Engineer: The target is the deazaflavin-dependent nitroreductase from Chloroflexota.

Target sequence: MGQLTHRPNAVQRALHVITRTQTGSWLFARLLHHLDRPVLRLSHGRFSLTSALAGLPVVAVTTIGAKSGQPRTLPLVAIPDGENVILIASNFGQQQHPAWYYNLRAHPETRLTYEGKTVTYLAQETDGVERERCWQCAVTLYSGYRRYQERAGQRKIGVFLLKPQTK

Starting minibinder sequence: SEEEEKEKRFFDYEIADQKLAIQIDAVNLLIEDVEKAGELEDKEEYLKILKIILKILKEMKAQVKKEYLESQ

Structure prediction before any mutation:
């Protein structure tokens, strides 16, 4: 990969076309779908390239800082569960919980903004049967969550169920 | 307002960037699986394709950032 100001080679020029057009993005997704058979075989059905690259539902999430009390907005995957939303504090499998994990435990009021529409939820960390159900919903959407748990080792990844707050 | 539009552009960028970061990590996880596989038919071919996909995703992430910075 050359410098950003450098004249791109043929591969870099092709990448520019793909990243700038909806048609290029569509063709890229079609190529990835074709590769799924070997991917699923190699992962023993645990990992699908198509699901990983299909564009997970990432939304703006506003939490209240556990110490600061100030709003903090960050992009997170919002896993649909009917009217509810599931958030997974995976931190890409790192050994530490993400900061927002502690924010939601301290201040469970959460706002999710998607395409300009904001909905308020009340977050609760799940355990037992409810946690397992939410975890399976997440894994069905993106099998990489299993790998994040493997990476996290002893840290049990936090799983929050967000229920819409009535006004 | 101009302030609201700036905030929207920033969050739109952050969401796109995060989606690409997740996709890049997903491809890296798969590369790890293929590399760890013992004898695997067509292993080098799969790795080659996955590394091309990884390169494309990284360039898309760089392009998204470039376009955001140019919009400031």
């Amino acid at each position: 990969m050359g410098q950003l100001t450098h004249r791109p080679n043929a591969v870099q020029r092709a990448l520019h076309v793909i990243t700038r057009t909806q048609t290029g993005s569509w063709l890229f997704a079609r190529l990835l779908h074709h590769l799924d058979r070997p991917v699923l075989r190699l992962s023993h059905g645990r990992f699908s390239l198509t699901s990983a690259l299909a564009g997970l539902p990432v939304v703006a999430v506003t939490t209240i800082g556990a110490k600061s009390g100030q709003p903090r907005t960050l992009p997170l995957v919002a896993i649909p569960d009917g009217e509810n939303v599931i958030l997974i504090a995976s931190n890409f499998g790192q050994q530490q919980h993400p900061a927002w994990y502690y924010n939601l435990r301290a201040h469970p009021e959460t706002r999710l903004t998607y395409e300009g529409k904001t909905v308020t939820y009340l977050a609760q960390e799940t355990d037992g049967v409810e946690r397992e159900r939410c975890w399976q919903c997440a894994v069905t959407l993106y099998s990489g969550y299993r790998r994040y748990q493997e990476r996290a080792g002893q840290r049990k990844i936090g799983v929050f169920l967000l229920k819409p707050q009535t006004k | 307002s101009e302030e609201e539009e700036k905030e929207k552009r920033f969050f739109d960028y952050e969401i796109a960037d995060q989606k690409l970061a997740i996709q890049i990590d997903a491809v890296n996880l798969l590369i790890e699986d293929v590399e760890k596989a013992g004898e695997l038919e067509d292993k080098e071919e799969y790795l080659k394709i996955l590394k091309i996909i990884l390169k494309i995703l990284k360039e898309m992430k760089a392009q998204v950032k470039k376009e955001y910075l140019e919009s400031q």

Analyst: All the structures and binding effects we discuss are computed predictions, not laboratory measurements.

Engineer: Would leucine 30 to alanine make the binder better?

Analyst: Probably, yes. The leucine, in the binder's first helix, rests against target Val39 and Phe47, while alanine keeps only Val39. Elsewhere, binder Ala37 reaches target Leu42, though Ala26 leaves target Tyr142 and Glu32 loses its salt bridges to target Arg147 and Arg151. A smaller side chain may let the helix settle more comfortably. This candidate becomes the parent, the design that further replacements are made on and compared with.

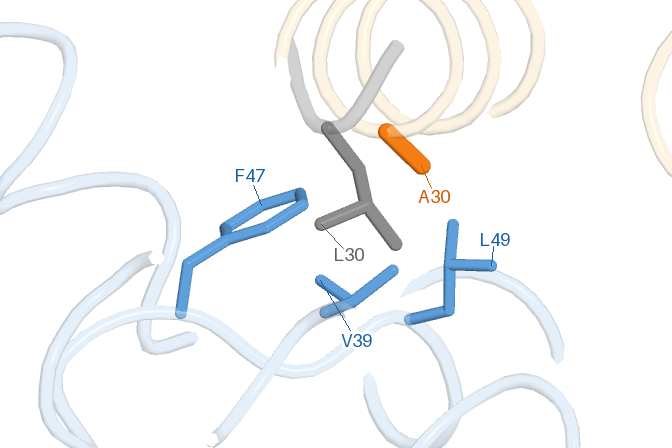
Binder leucine 30 to alanine, with the old side chain gray, the new one orange, and target Val39, Phe47 and Leu49 blue. Dashes in these pictures mark polar contacts in a single prediction; only those that persist from model to model count as bonds in the text.

Engineer: As we decide what to keep, should glutamine 18 to isoleucine bind worse than the parent?

Analyst: Yes, it is predicted to be far worse. Both side chains touch target Val58 and Pro75, and isoleucine adds Phe92. Binder Ala26 gains target Phe47, but Ile15 loses target Val59. Branching close to the backbone may disturb the neighboring fit.

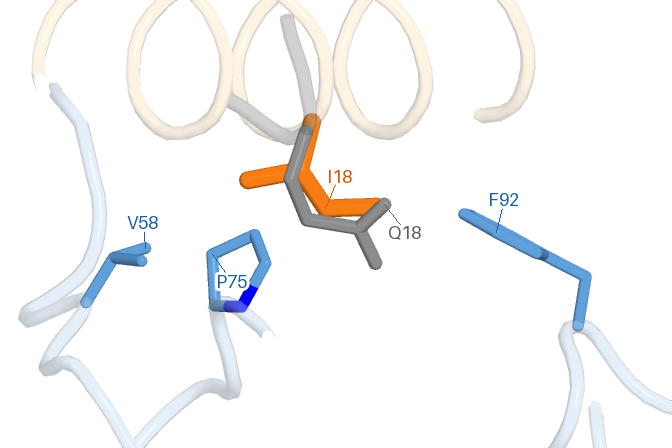
Binder glutamine 18 to isoleucine, with target Val58, Pro75 and Phe92.

Engineer: Valine 27 to alanine: keep or toss?

Analyst: Toss; predicted binding worsens. Valine lies against target Leu53, whereas alanine only grazes target Leu49. Binder Glu32 regains its salt bridge to target Arg147, but that apparently cannot make up for the missing hydrophobic contact.

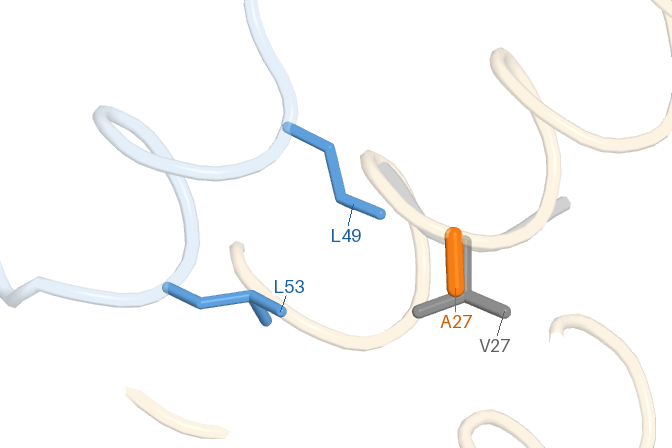
Binder valine 27 to alanine, with target Leu49 and Leu53.

Engineer: Would tyrosine 46 to aspartate, in the second helix, improve the binder?

Analyst: Probably not; it looks worse. The tyrosine covers target Leu35 and Pro38, and aspartate finds no lasting contact. A short, charged side chain seems a poor substitute for a ring on this nonpolar surface.

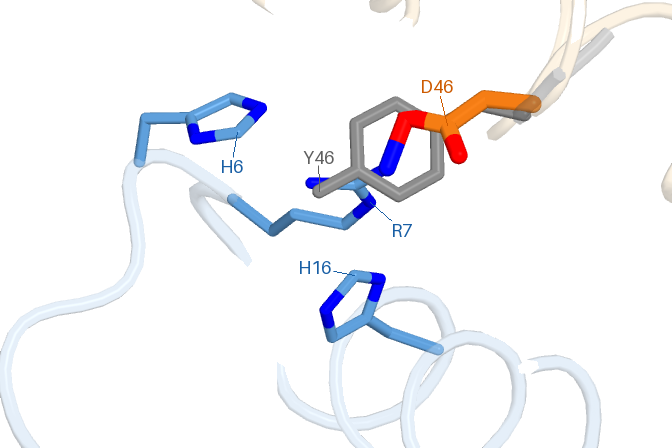
Binder tyrosine 46 to aspartate, with the old binder laid onto the new pose and target His6, Arg7 and His16 drawn.

Engineer: Should we expect leucine 29 to arginine to bind worse than the parent?

Analyst: Yes, far worse in the prediction. Leucine sits among target Phe47, Arg147 and Arg151. With arginine, the binder cannot be placed reliably, so its contacts are unknown. Repulsion from those target arginines is a plausible cause.

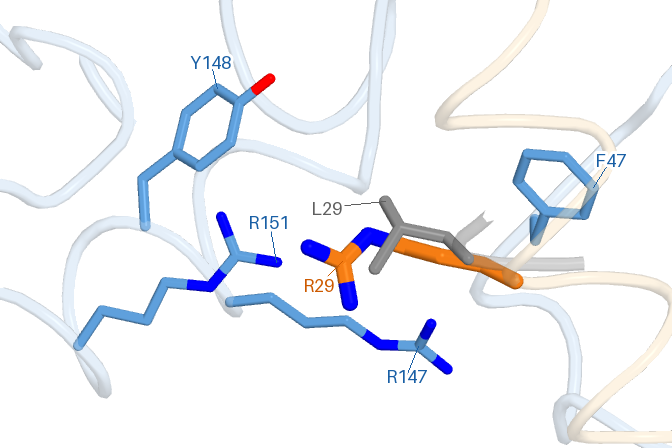
Binder leucine 29 to arginine, with target Phe47, Arg147, Tyr148 and Arg151.

Engineer: Glutamine 18 to tryptophan: keep or toss, binding-wise?

Analyst: Toss; computed binding is much worse. Tryptophan retains target Val58 and Pro75 and adds Phe92, but the binder shifts and its Ile15 loses target Val59. Isoleucine at 18 causes the same loss, which suggests that both bulk and branching unsettle this spot.

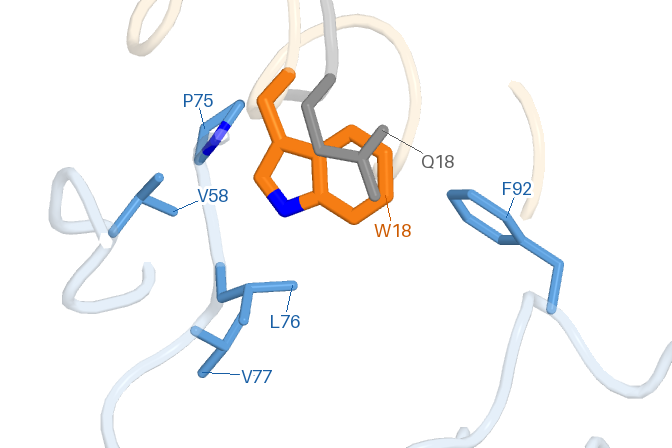
Binder glutamine 18 to tryptophan, with target Val58, Pro75, Leu76, Val77 and Phe92.

Engineer: Would leucine 29 to tyrosine make the binder better?

Analyst: Probably not; it looks worse. Tyrosine keeps leucine's contacts with target Phe47, Arg147 and Arg151, and adds hydrogen bonds to Arg151 and the backbone of Arg147. These contacts do not explain the decline, though the rigid ring may be awkward to accommodate.

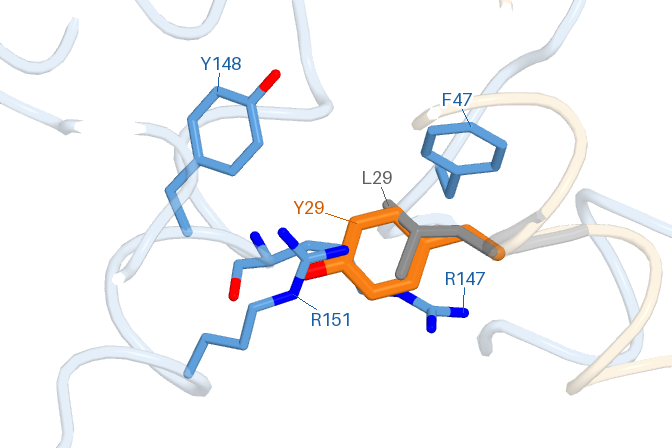
Binder leucine 29 to tyrosine, with target Phe47, Arg147, Tyr148 and Arg151.

Engineer: Should the candidate with glutamate 14 to isoleucine bind worse than the parent?

Analyst: No, it is predicted to bind better. Glutamate touches target Pro75, while isoleucine spans both Leu74 and Pro75, and binder Phe11 gains target Thr113. This nonpolar stretch of strand probably suits a hydrophobic neighbor better than a charged one. The candidate becomes the parent, carrying Ile14 and Ala30.

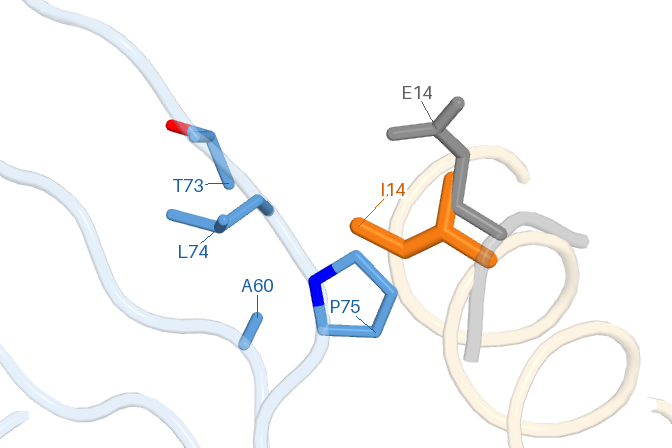
Binder glutamate 14 to isoleucine, with target Ala60, Thr73, Leu74 and Pro75.

Engineer: Isoleucine 49 to leucine: keep or toss?

Analyst: Either; predicted binding is about the same. Both reach target Leu35 from the binder's second helix, and their similar size and greasiness seem to serve equally well. The parent keeps isoleucine.

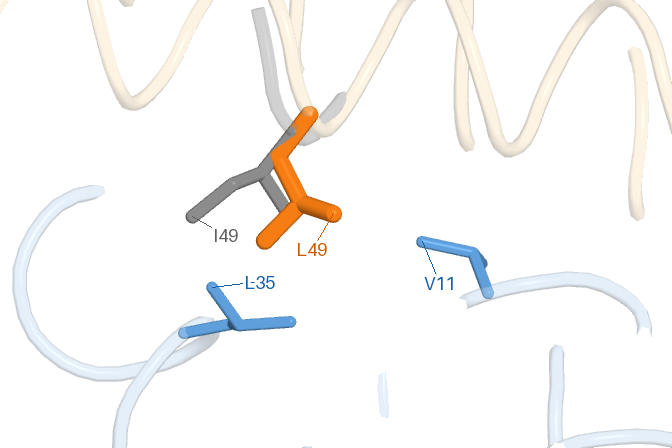
Binder isoleucine 49 to leucine, with target Val11 and Leu35.

Engineer: Would isoleucine 15 to alanine help the binder?

Analyst: Probably not; it looks far worse. Isoleucine lies across Val58 and Val59 on a target strand, and alanine reaches only Val58. Binder Ile22 picks up target Leu56, but the lost coverage of the strand likely matters more.

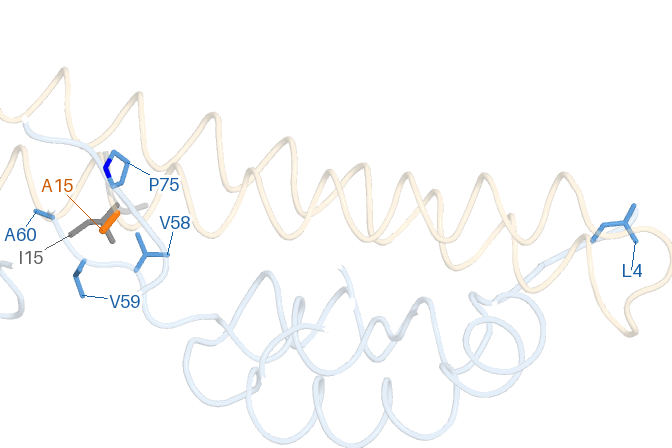
Binder isoleucine 15 to alanine, with target Leu4, Val58, Val59, Ala60 and Pro75.

Engineer: Is isoleucine 14 to methionine likely to bind worse than the parent?

Analyst: No, the prediction is about the same. Methionine holds target Pro75 but loses Leu74, while binder Ile22 gains target Leu56. Hydrophobic character at 14 may therefore count for more than the Leu74 contact itself. Isoleucine stays.

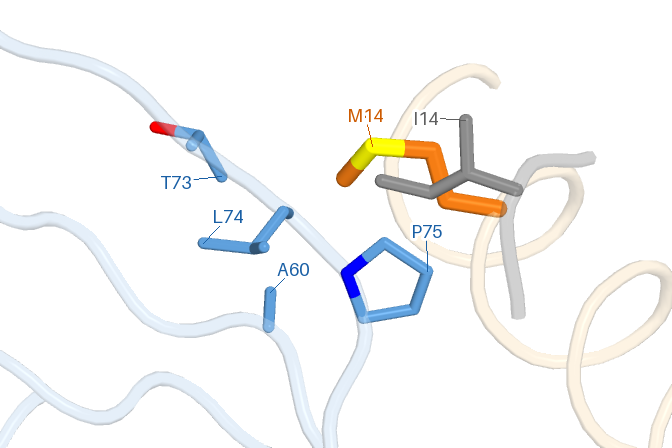
Binder isoleucine 14 to methionine, with target Ala60, Thr73, Leu74 and Pro75.

Engineer: Glutamine 23 to isoleucine: keep or toss?

Analyst: Toss; modelled binding weakens. Glutamine hydrogen-bonds to the backbone of target Ala52 and Leu53. Isoleucine still touches Leu53, but its side chain cannot form those bonds. That loss seems to outweigh new contacts from binder Ile22 to target Leu56 and from binder Ile53 to target Phe28 and Leu32.

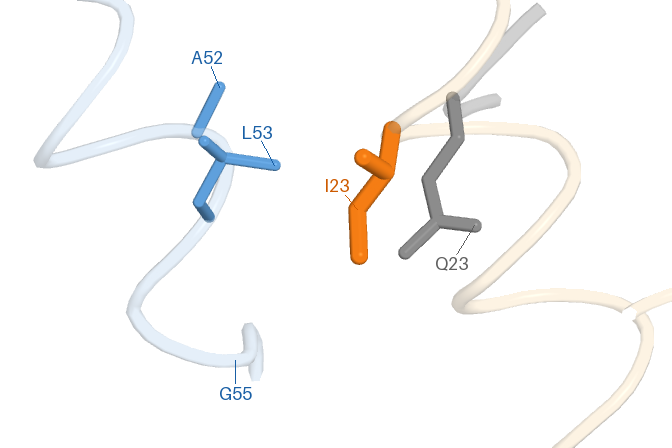
Binder glutamine 23 to isoleucine, with target Ala52, Leu53 and Gly55.

Engineer: Would leucine 29 to lysine improve the binder?

Analyst: Probably not; it looks much worse. Leucine's fit against target Phe47, Arg147 and Arg151 gives way to a complex too uncertain to interpret. Arginine behaves the same way, supporting the inference that positive charge is unwelcome here.

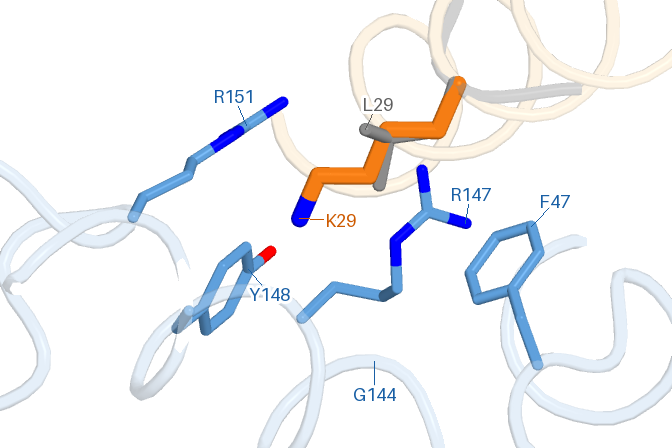
Binder leucine 29 to lysine, laid onto the earlier design's pose, with target Phe47, Gly144, Arg147, Tyr148 and Arg151.

Engineer: Should alanine 21 to isoleucine bind the target worse than the parent?

Analyst: No, it is expected to bind about equally. Alanine only brushes target Phe92, and isoleucine makes fuller contact, yet with no evident benefit. The parent retains alanine.

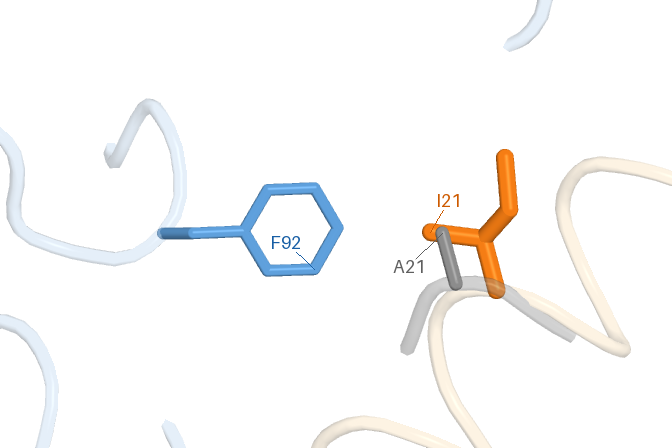
Binder alanine 21 to isoleucine, with target Phe92.

Engineer: Glutamate 67 to asparagine: keep or toss, binding-wise?

Analyst: Either; computed binding is essentially unaffected. Near the end of the second helix, glutamate skims target His6 and Arg7, and asparagine has no persistent partner, so little seems to be at stake. Binder Ile22 again gains target Leu56. The parent stays as it is.

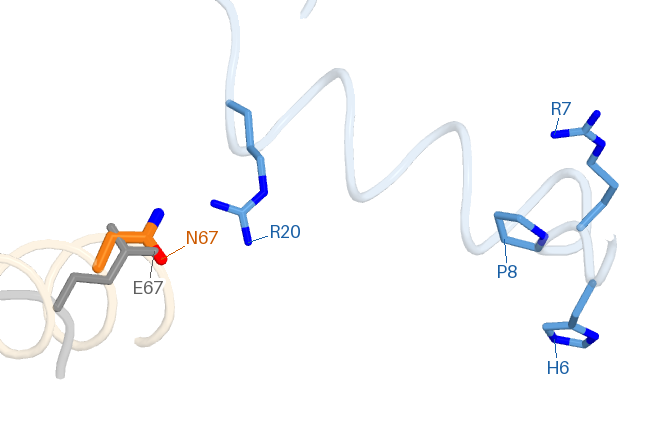
Binder glutamate 67 to asparagine, with target His6, Arg7, Pro8 and Arg20.

Engineer: Would leucine 29 to methionine make the binder better?

Analyst: Probably, yes, and by a large margin. Methionine keeps target Phe47 and Arg147 and trades Arg151 for Tyr148. Binder Ile22 gains target Leu56, Ala26 regains target Tyr142, and Tyr46 hydrogen-bonds to the backbone of target Leu35. Meanwhile, binder Ala30 loses target Val39, and Ile49 loses target Leu35. A flexible, uncharged, unbranched chain may fit this site more closely and help seat the whole binder. This candidate becomes the parent.

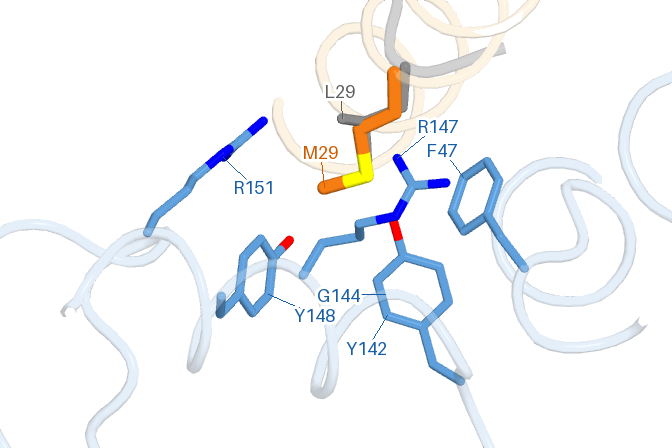
Binder leucine 29 to methionine, with target Phe47, Tyr142, Gly144, Arg147, Tyr148 and Arg151.

Engineer: Should alanine 30 to threonine bind worse than that parent?

Analyst: Yes, it is predicted to be worse. Alanine now touches target Leu49, whereas threonine meets Val39. Binder Ile49 takes over from Ile53 against target Leu35, Ala26 loses target Tyr142, and Gln23 loses its hydrogen bond to target Ala52. As with leucine, extra bulk at 30 may nudge the helix out of place.

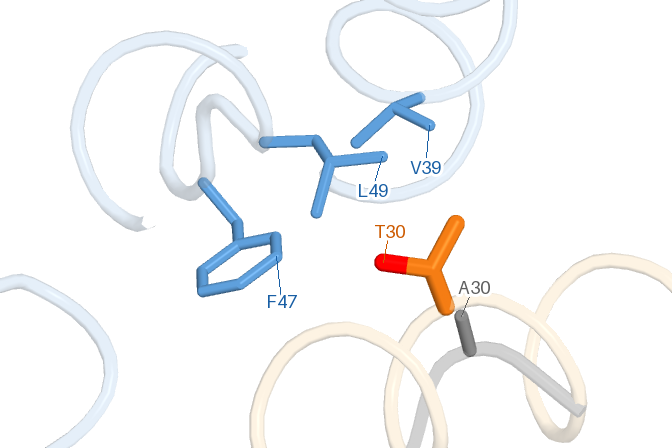
Binder alanine 30 to threonine, with target Val39, Phe47 and Leu49.

Engineer: Which candidate ranks best overall?

Analyst: The one combining glutamate 14 to isoleucine, leucine 29 to methionine and leucine 30 to alanine. It is predicted to bind far better than the start, with a confidently modelled interface.

Its sequence: SEEEEKEKRFFDYIIADQKLAIQIDAVNMAIEDVEKAGELEDKEEYLKILKIILKILKEMKAQVKKEYLESQ

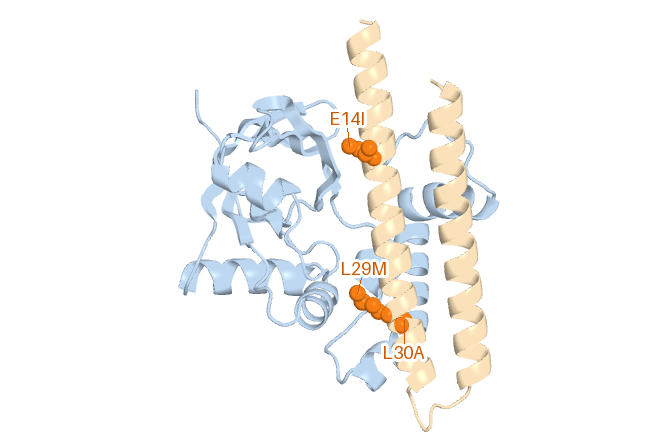
The whole final complex, with the target pale blue, the binder pale orange, and side chains that differ from the start as orange spheres.

Engineer: What does this target want from a binder?

Analyst: The predictions favor a largely hydrophobic face along the first helix. Binder Phe11, Ile15 and either isoleucine or methionine at 14 cover the target's strands. Further along, they favor valine over alanine at 27, flexible methionine at 29 against target Phe47, Arg147 and Tyr148, and a small alanine at 30. On the second helix, Tyr46 supplies a ring against target Leu35 and Pro38.

Polar residues have their places too: glutamine is preferred at binder position 18, and at 23, where it bonds to the target's backbone. Binder Asp25 and Asp33 pair with target Arg151 and Arg147 respectively, and Ile22 meets target Leu56, Phe92 and Tyr142, though no replacement tests these positions.

The predictions argue against positive charge or tyrosine at 29, isoleucine or tryptophan at 18, added bulk at 30, removing the hydrogen bonds at 23, and stripping the nonpolar contacts at 15, 27 or 46. Extra contacts alone do not ensure better predicted binding, so judge each replacement by how the rest of the interface responds.